# Designing a minibinder against a Sel1 repeat protein

The target is a Sel1 repeat family protein from Fusicatenibacter faecihominis, possibly a single domain of it.

Target sequence: MGDMYANGQLGEPDYSKAIELYKQAANNEYGLAMLRLGRTYENGWYDTEINLEEALKWYQLAADQDYDWAQECVDRVESALQNAAEDS

Starting minibinder, 91 residues: SNLEKKKKRLIKKAQKIIDVLTNLLAELKKLPGATKKLVNQIPDKILSLVDLISNAKKKPAKEAIKELKKIIELEKKVKKFIKKAIKKAKQ

Modelled complex:
Amino acid sequence: MGDMYANGQLGEPDYSKAIELYKQAANNEYGLAMLRLGRTYENGWYDTEINLEEALKWYQLAADQDYDWAQECVDRVESALQNAAEDS
Amino acid sequence: SNLEKKKKRLIKKAQKIIDVLTNLLAELKKLPGATKKLVNQIPDKILSLVDLISNAKKKPAKEAIKELKKIIELEKKVKKFIKKAIKKAKQ
């Protein structure tokens, strides 16, 4: 089971499928994908909503894999979440 | 060593420029003159630079320094692109 494919029935990915494959790559400890998802949710890129809790999830996974820059991103997002809670 | 110190300095410089680019994009997104099409093409540019920095960090100091200097030049080009877009969106 070293293959990222579930059963080998892949056709050409449609546009909506690209994001799911991106998330699957991140869930299989693909650290660059984790950093990309973290930044996307942190900043609301590609017409996503800003979601700091989702960003933290992806940054924490990257930090757990020892992707160096990831811990600074975790710290930044945790600080932002604490500030948002205090303002509420 | 001196090479490792220079590598670390260049990594921090490149990472700070990523923060600058991110903030400039946030500024651009707030402007009514900025189309979604313009705004949405910039994240790929920034994410590609982040990937390049991450990959350079894994290399020996001499090779990493060479790549980081190129990355910083690319970051400056993206910065100019975003600043031009902001100026145009304010017209």

Every structure and binding outcome here is a computer prediction, and none comes from an experiment.

## The surface around target W45 and R36

Step 1 makes three mutations in helix 2 of the starting binder, D44E, L47W and V50F, and the variant is predicted to bind more weakly. Originally, D44 hydrogen-bonds to target Y46, L47 lies against target R36, R39, W45 and Y46, and V50 meets target R39 and W69. The variant cannot be placed reliably on the target, so its contacts are unknown. Enlarging three interface residues at once may crowd the surface, but none can be singled out. The starting design remains the template, the best design so far and the basis for the next step.

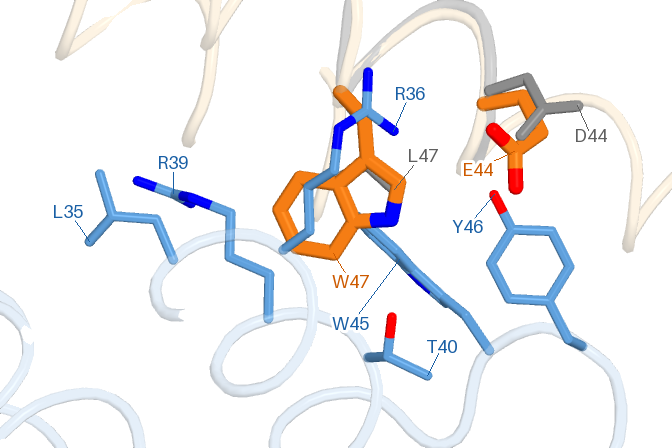
L47W and D44E, laid onto the earlier design's pose near target R36, R39, W45 and Y46, with old side chains gray, new ones orange and target residues blue. Here and below, any dashes link polar atoms that lie close in one sampled model; a bond that most other predictions lack is treated as absent in the text.

Step 2 tries T22Q in helix 1, and predicted affinity is lower. The threonine only grazes target N43 and W45. Glutamine is longer and more flexible, but this variant's placement is also uncertain, so no particular contact explains the loss. T22 stays.

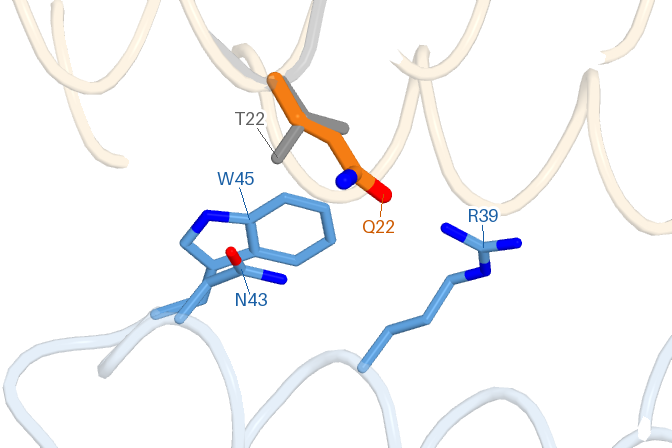
T22Q, laid onto the earlier design's pose, with target R39, N43 and W45.

In step 3, N55F in helix 2 leaves predicted binding about the same. The asparagine hardly reaches target L32, whereas the phenylalanine rests against it, and binder T22 settles against target W45. The extra hydrophobic contact brings no evident benefit, and the template keeps N55.

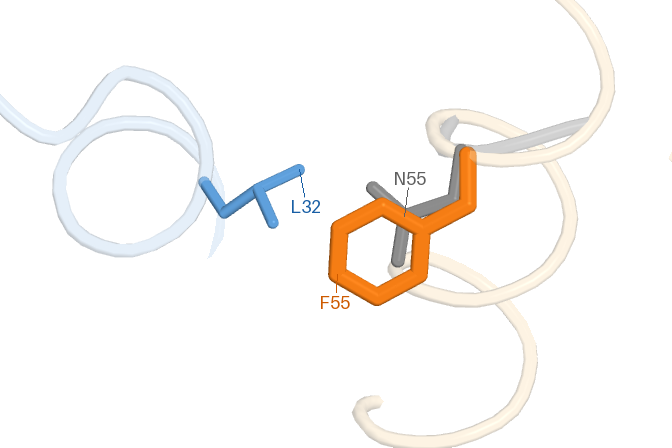
N55F beside target L32, with the old binder laid onto the new pose.

## Target D68 and W69

Step 4 introduces Q15R in helix 1, which is predicted to strengthen binding. The glutamine lies against target W69. Arginine preserves that contact and adds a salt bridge to target D68, although binder I53 loses touch with W69. An aromatic ring beside a carboxylate is a natural setting for arginine, whose long side chain can lie along one while its positive tip pairs with the other. This variant becomes the template.

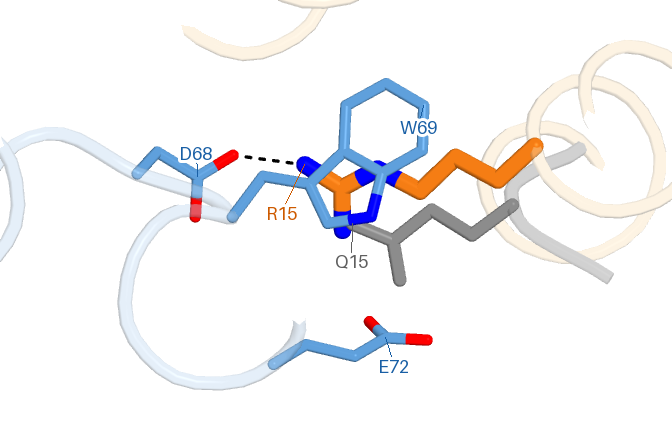
Q15R with target D68, W69 and E72.

Step 5 pairs R15L with L47I, and the modelled interface deteriorates sharply. L15 still touches target W69 but cannot form the D68 salt bridge. I47, branched closer to the backbone than leucine, keeps target R36, W45 and Y46 but loses R39. Around W69, binder I18 drops away while I53 and S54 make contact. Either mutation could contribute to the decline, and neither is kept.

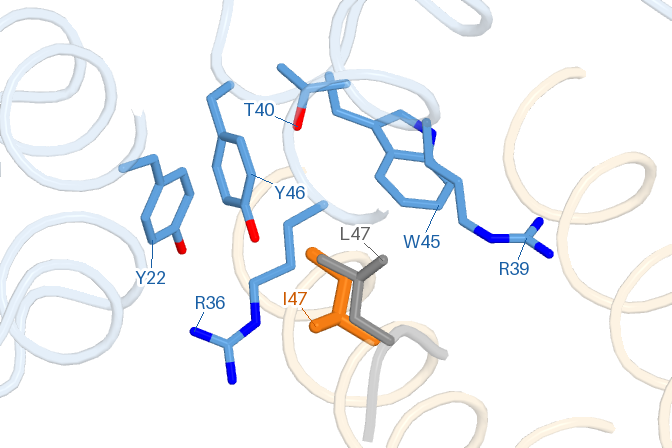
L47I with target R36, R39, W45 and Y46.

## Helix 2 across the target face

With P43G in step 6, the binder is predicted to bind much more weakly. The proline ring sits against target W45 and Y46, while glycine only brushes W45. Binder D44 also loses a backbone hydrogen bond with Y46, though binder N40 gains a bond to that residue's backbone. The likely cost is the loss of nonpolar surface against the aromatic pair, perhaps compounded by glycine's flexibility. P43 is retained.

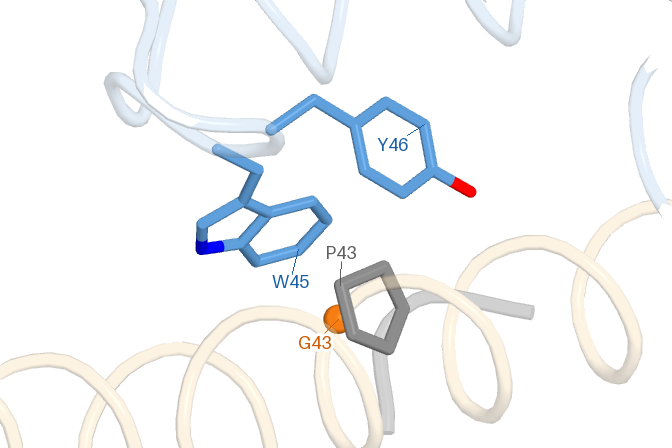
P43G beside target W45 and Y46.

Step 7 combines T35S, in a binder loop, with L47M, and predicted affinity is higher. Position 35 has no lasting contact with the target before or after. M47 touches target R36 and W45, giving up leucine's contacts with R39 and Y46. Target R36 switches its salt bridge from binder D51 to D44, D44 loses its backbone hydrogen bond with Y46, and binder V50 leaves R39. Flexible methionine may fit more comfortably, but the contacts do not clearly explain the gain or divide it between the mutations. Both enter the template.

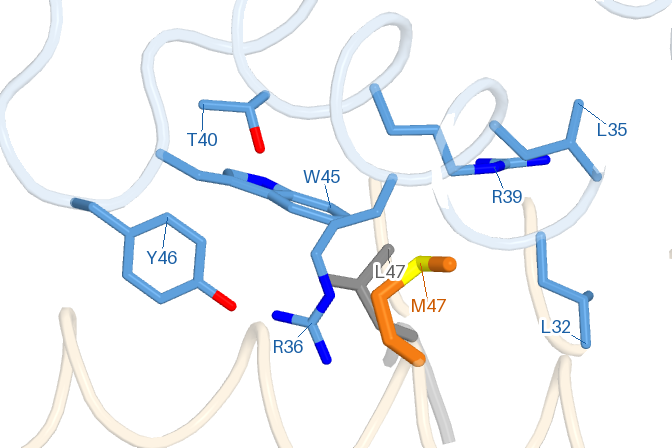
L47M with target R36, R39, W45 and Y46.

Step 8 brings P43V, V50M and S54D into helix 2, a combination expected to enhance affinity. V43 takes over proline's contacts with target W45 and Y46. V50 touches only target W69 in the template, whereas M50 also reaches L32, L35 and R39. S54 has no persistent partner, but D54 lies against target L32 and Y67 and hydrogen-bonds to the latter.

Elsewhere, target R36 returns its salt bridge from binder D44 to D51, and binder T22 meets W45. Binder N40 trades its hydrogen bond to target D47 for contact with Y46. Broader hydrophobic coverage and the bond to Y67 are plausible sources of the gain, though no mutation is isolated here. All three are carried forward.

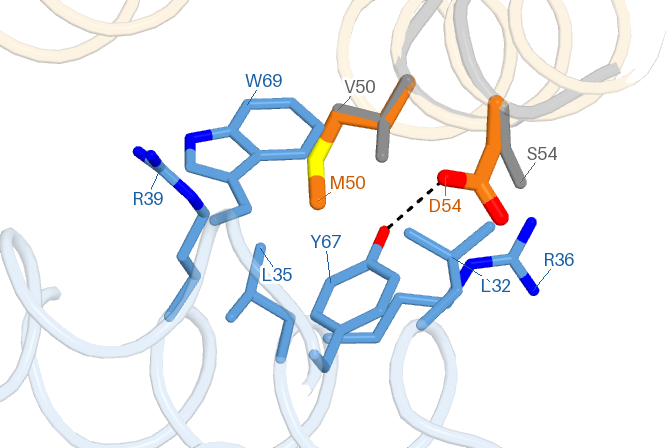
V50M and S54D with target L32, L35, R39, Y67 and W69, the old binder laid onto the new pose.

Step 9 applies D19Q, N40K and M47W, and the result is predicted to weaken binding greatly. In helix 1, D19 forms salt bridges with target R39 and R76 while sitting near the like-charged E72; Q19 offers only a hydrogen bond to R39. K40 touches target Y15 and Y46, as the asparagine does. W47 extends methionine's reach to target Y22, R39 and Y46 and hydrogen-bonds to both tyrosines and, through a backbone bond, to R36. Binder T22 gains a hydrogen bond to R39, but M50 loses target L35.

A richer set of contacts is therefore no guarantee of a better prediction. The bulky ring or the lost salt bridges could be responsible, and the template is unchanged.

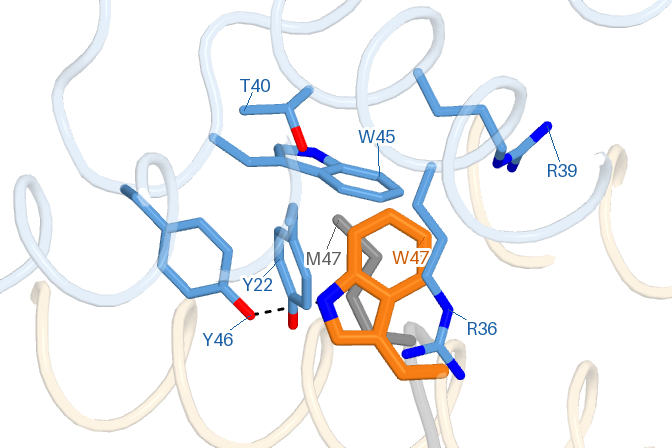
M47W among target Y22, R36, R39, W45 and Y46.

## Beside target W45 and Y46

T22I, in step 10, is expected to reduce affinity. Isoleucine keeps threonine's contact with target W45 and adds R39, but binder I46 no longer touches W45. Since glutamine also lowers predicted affinity here, the position may have little room for anything larger than threonine, whether polar or hydrophobic. The template keeps T22.

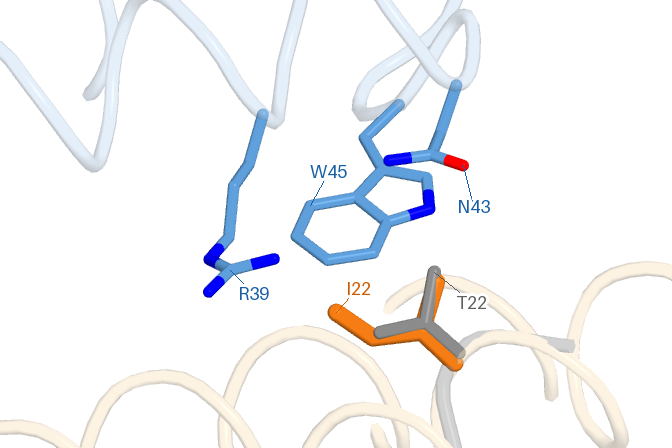
T22I with target R39, N43 and W45.

Step 11 tests V43S, and predicted affinity is far lower. Serine still touches target W45 and Y46. Binder N40 gains a hydrogen bond to the Y46 backbone, and M50 loses target L32. Taken with the glycine result, this suggests that the aromatic pair needs the nonpolar bulk of valine or proline, which a small hydroxyl side chain cannot supply. V43 stays.

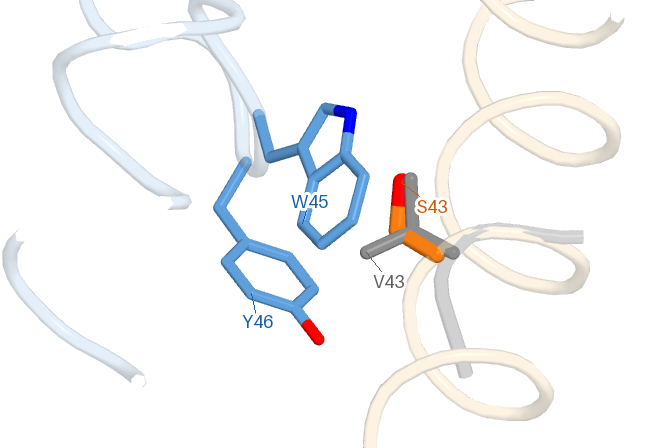
V43S beside target W45 and Y46.

## Helix 1 and the charged residues around target W69

In step 12, R15Q, N40E and M47F together are predicted to weaken binding. Q15 retains target W69 but gives up the D68 salt bridge. E40 hydrogen-bonds to target Y15, loses Y46 and brings a negative charge close to target D47. F47 adds target Y22 and Y46 to methionine's contacts. Binder K16 and D19 now engage W69, while I18 and M50 leave it. The lost bridge, the charge repulsion and the larger ring are all possible costs, and the variant is set aside.

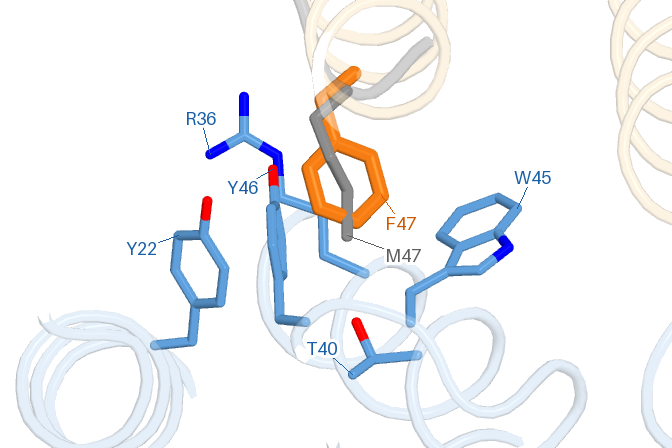
M47F with target Y22, R36, W45 and Y46.

Step 13 makes R15Y, K36Y and I46L, and the modelled interface deteriorates. Binder Y15 lies against target L35, D68 and W69 and hydrogen-bonds to Y67, but has no positive charge for the salt bridge. In helix 2, position 36 only skims target D47 as either lysine or tyrosine, and L46 keeps isoleucine's contact with W45. Helix 1 contacts shift: binder I11 gains D68, K16 and D19 gain W69, I18 loses W69, and L25 loses W45. The result fits a preference for charge at position 15 without isolating it. None of the mutations is adopted.

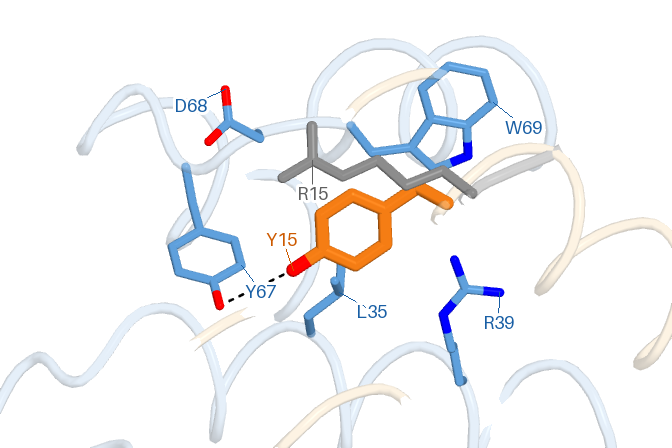
R15Y with target L35, Y67, D68 and W69.

Step 14, D19N, makes no appreciable difference to predicted affinity. Aspartate's salt bridges to target R39 and R76 give way to hydrogen bonds with R39 and E72. Relief of the repulsion from E72 may offset the lost attraction to the arginines. This also suggests that losing those bridges is not enough to explain step 9. The template keeps D19.

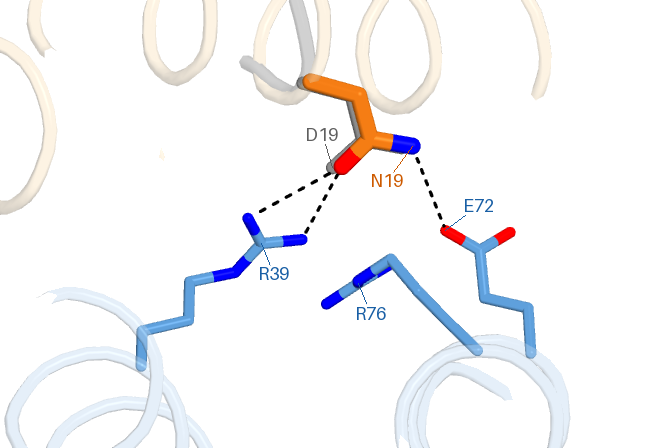
D19N with target R39, E72 and R76.

Step 15 makes the reversion R15Q alone, and the binder is predicted to bind more weakly. Contact with target W69 survives, and the only interaction lost is the salt bridge to D68. This mirrors step 4 in a different background and supports the inference that the bridge matters. It also means the reversion could account for the decline in step 12. R15 is retained.

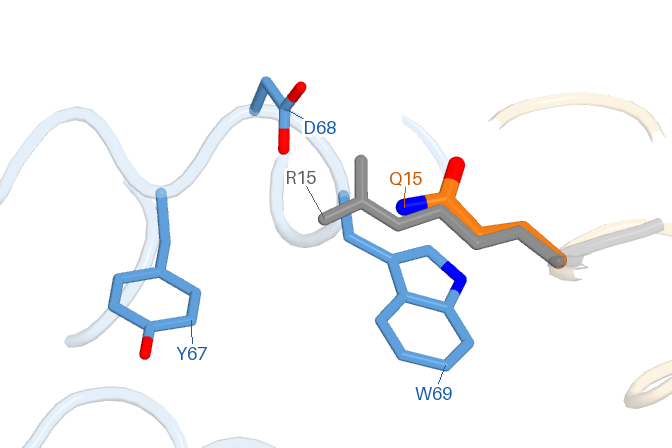
R15Q with target Y67, D68 and W69.

## Polarity and charge opposite target R39 and W69

M50D, in step 16, is expected to reduce affinity severely. Methionine spans target L32, L35, R39 and W69, while aspartate makes only a salt bridge to R39. Binder R15 gains a hydrogen bond to target Y67, and K16 and D19 engage W69 as I18 leaves it. The new ion pair apparently cannot repay the lost hydrophobic contact and the cost of taking a carboxylate out of water. M50 stays.

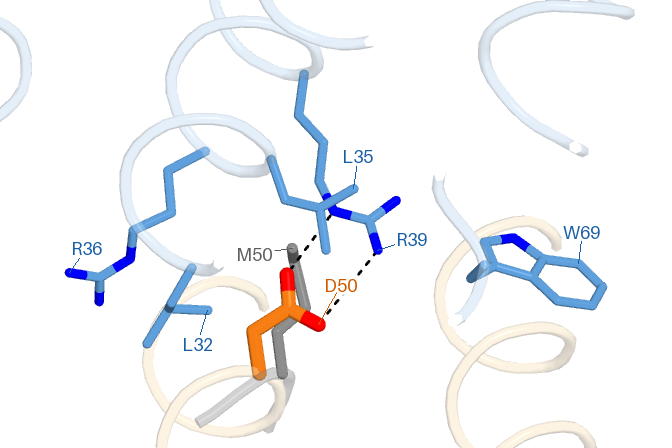
M50D with target L32, L35, R36, R39 and W69.

Step 17 tries M47Q, and predicted affinity is again much lower. Glutamine keeps the contacts with target R36 and W45 and adds hydrogen bonds to R39, T40 and the R36 backbone. However, binder I46 loses W45 and I18 loses W69. The two side chains are similar in length, so polarity is the likely problem: the new bonds may do little more than replace those the amide makes with water. The template keeps M47.

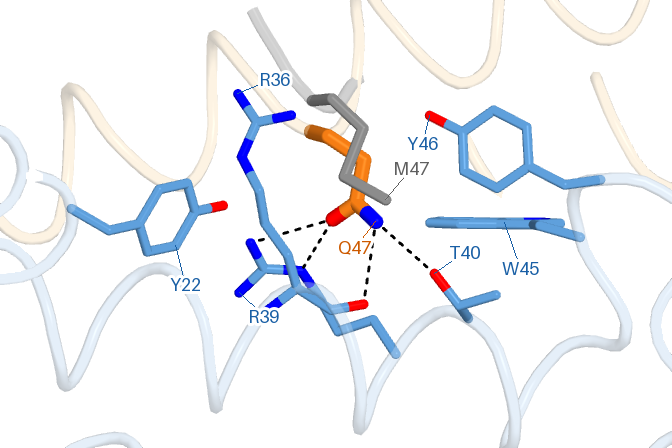
M47Q with target R36, R39, T40 and W45.

Step 18 reverses a charge with R15E, which is predicted to weaken binding drastically. Glutamate still touches target W69, but it loses the D68 salt bridge and sits near the negative E72. Binder K57 loses its own bridge to D68, and a new hydrogen bond from binder N40 to target Y15 does not compensate. The single mutations here order as arginine, glutamine, glutamate, as expected opposite an acidic patch. R15 stays.

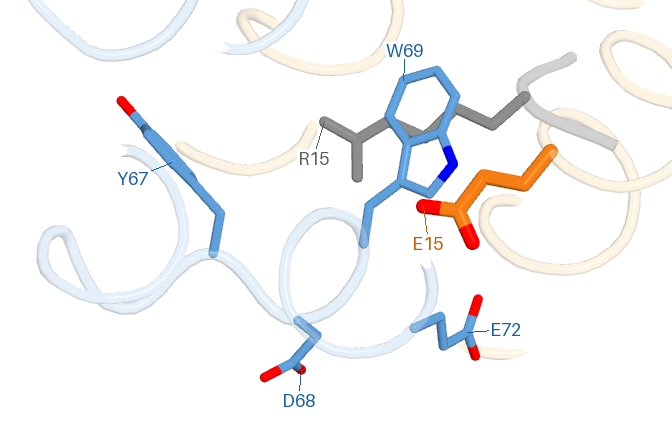
R15E with target D68, W69 and E72.

## What the target asks of a binder

The best design overall is the template from step 8, carrying Q15R, T35S, P43V, L47M, V50M and S54D. It is predicted to bind much more tightly than the starting design, and its interface is modelled with confidence.

Final sequence: SNLEKKKKRLIKKARKIIDVLTNLLAELKKLPGASKKLVNQIVDKIMSLMDLIDNAKKKPAKEAIKELKKIIELEKKVKKFIKKAIKKAKQ

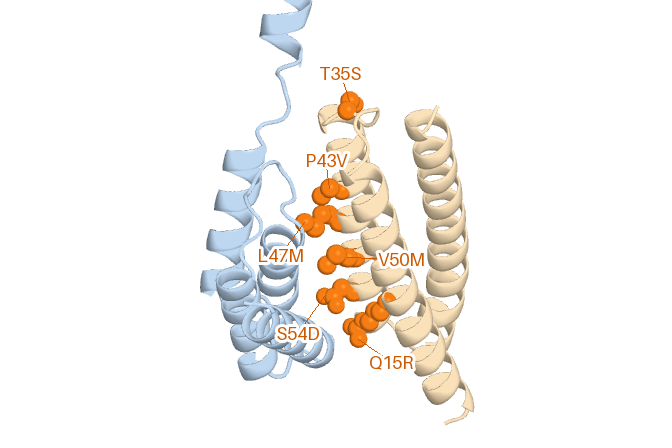
The final complex, with the target pale blue, the binder pale orange and side chains that differ from the start as orange spheres.

The predictions favor nonpolar side chains of moderate size along helix 2: V43 against target W45 and Y46, M47 against R36 and W45, and M50 across L32, L35, R39 and W69. Each arrives with other mutations, but making any one polar is very costly in the models, even when it adds hydrogen bonds or a salt bridge. Binder I18 also covers W69, and T22, L25 and I46 surround W45.

Among the polar positions, the clearest preference is for arginine at binder position 15, lying against target W69 and paired with D68. Position 19 accepts aspartate or asparagine. The model also pairs binder K57 with target D68, D51 with R36, D54 with Y67, D44 with Y46, and K29 with the backbone of N43 and G44, though their individual contributions are untested.

The predictions argue against a neutral or, especially, acidic residue at binder position 15, enlargement at 22, glycine or serine at 43, glutamine at 47 and aspartate at 50. Aromatic residues at 47 also appear only in variants with lower predicted affinity, though always alongside other mutations. Overall, the models favor compact hydrophobic cover for the target's two interface tryptophans, W45 and W69, with a positive charge beside D68.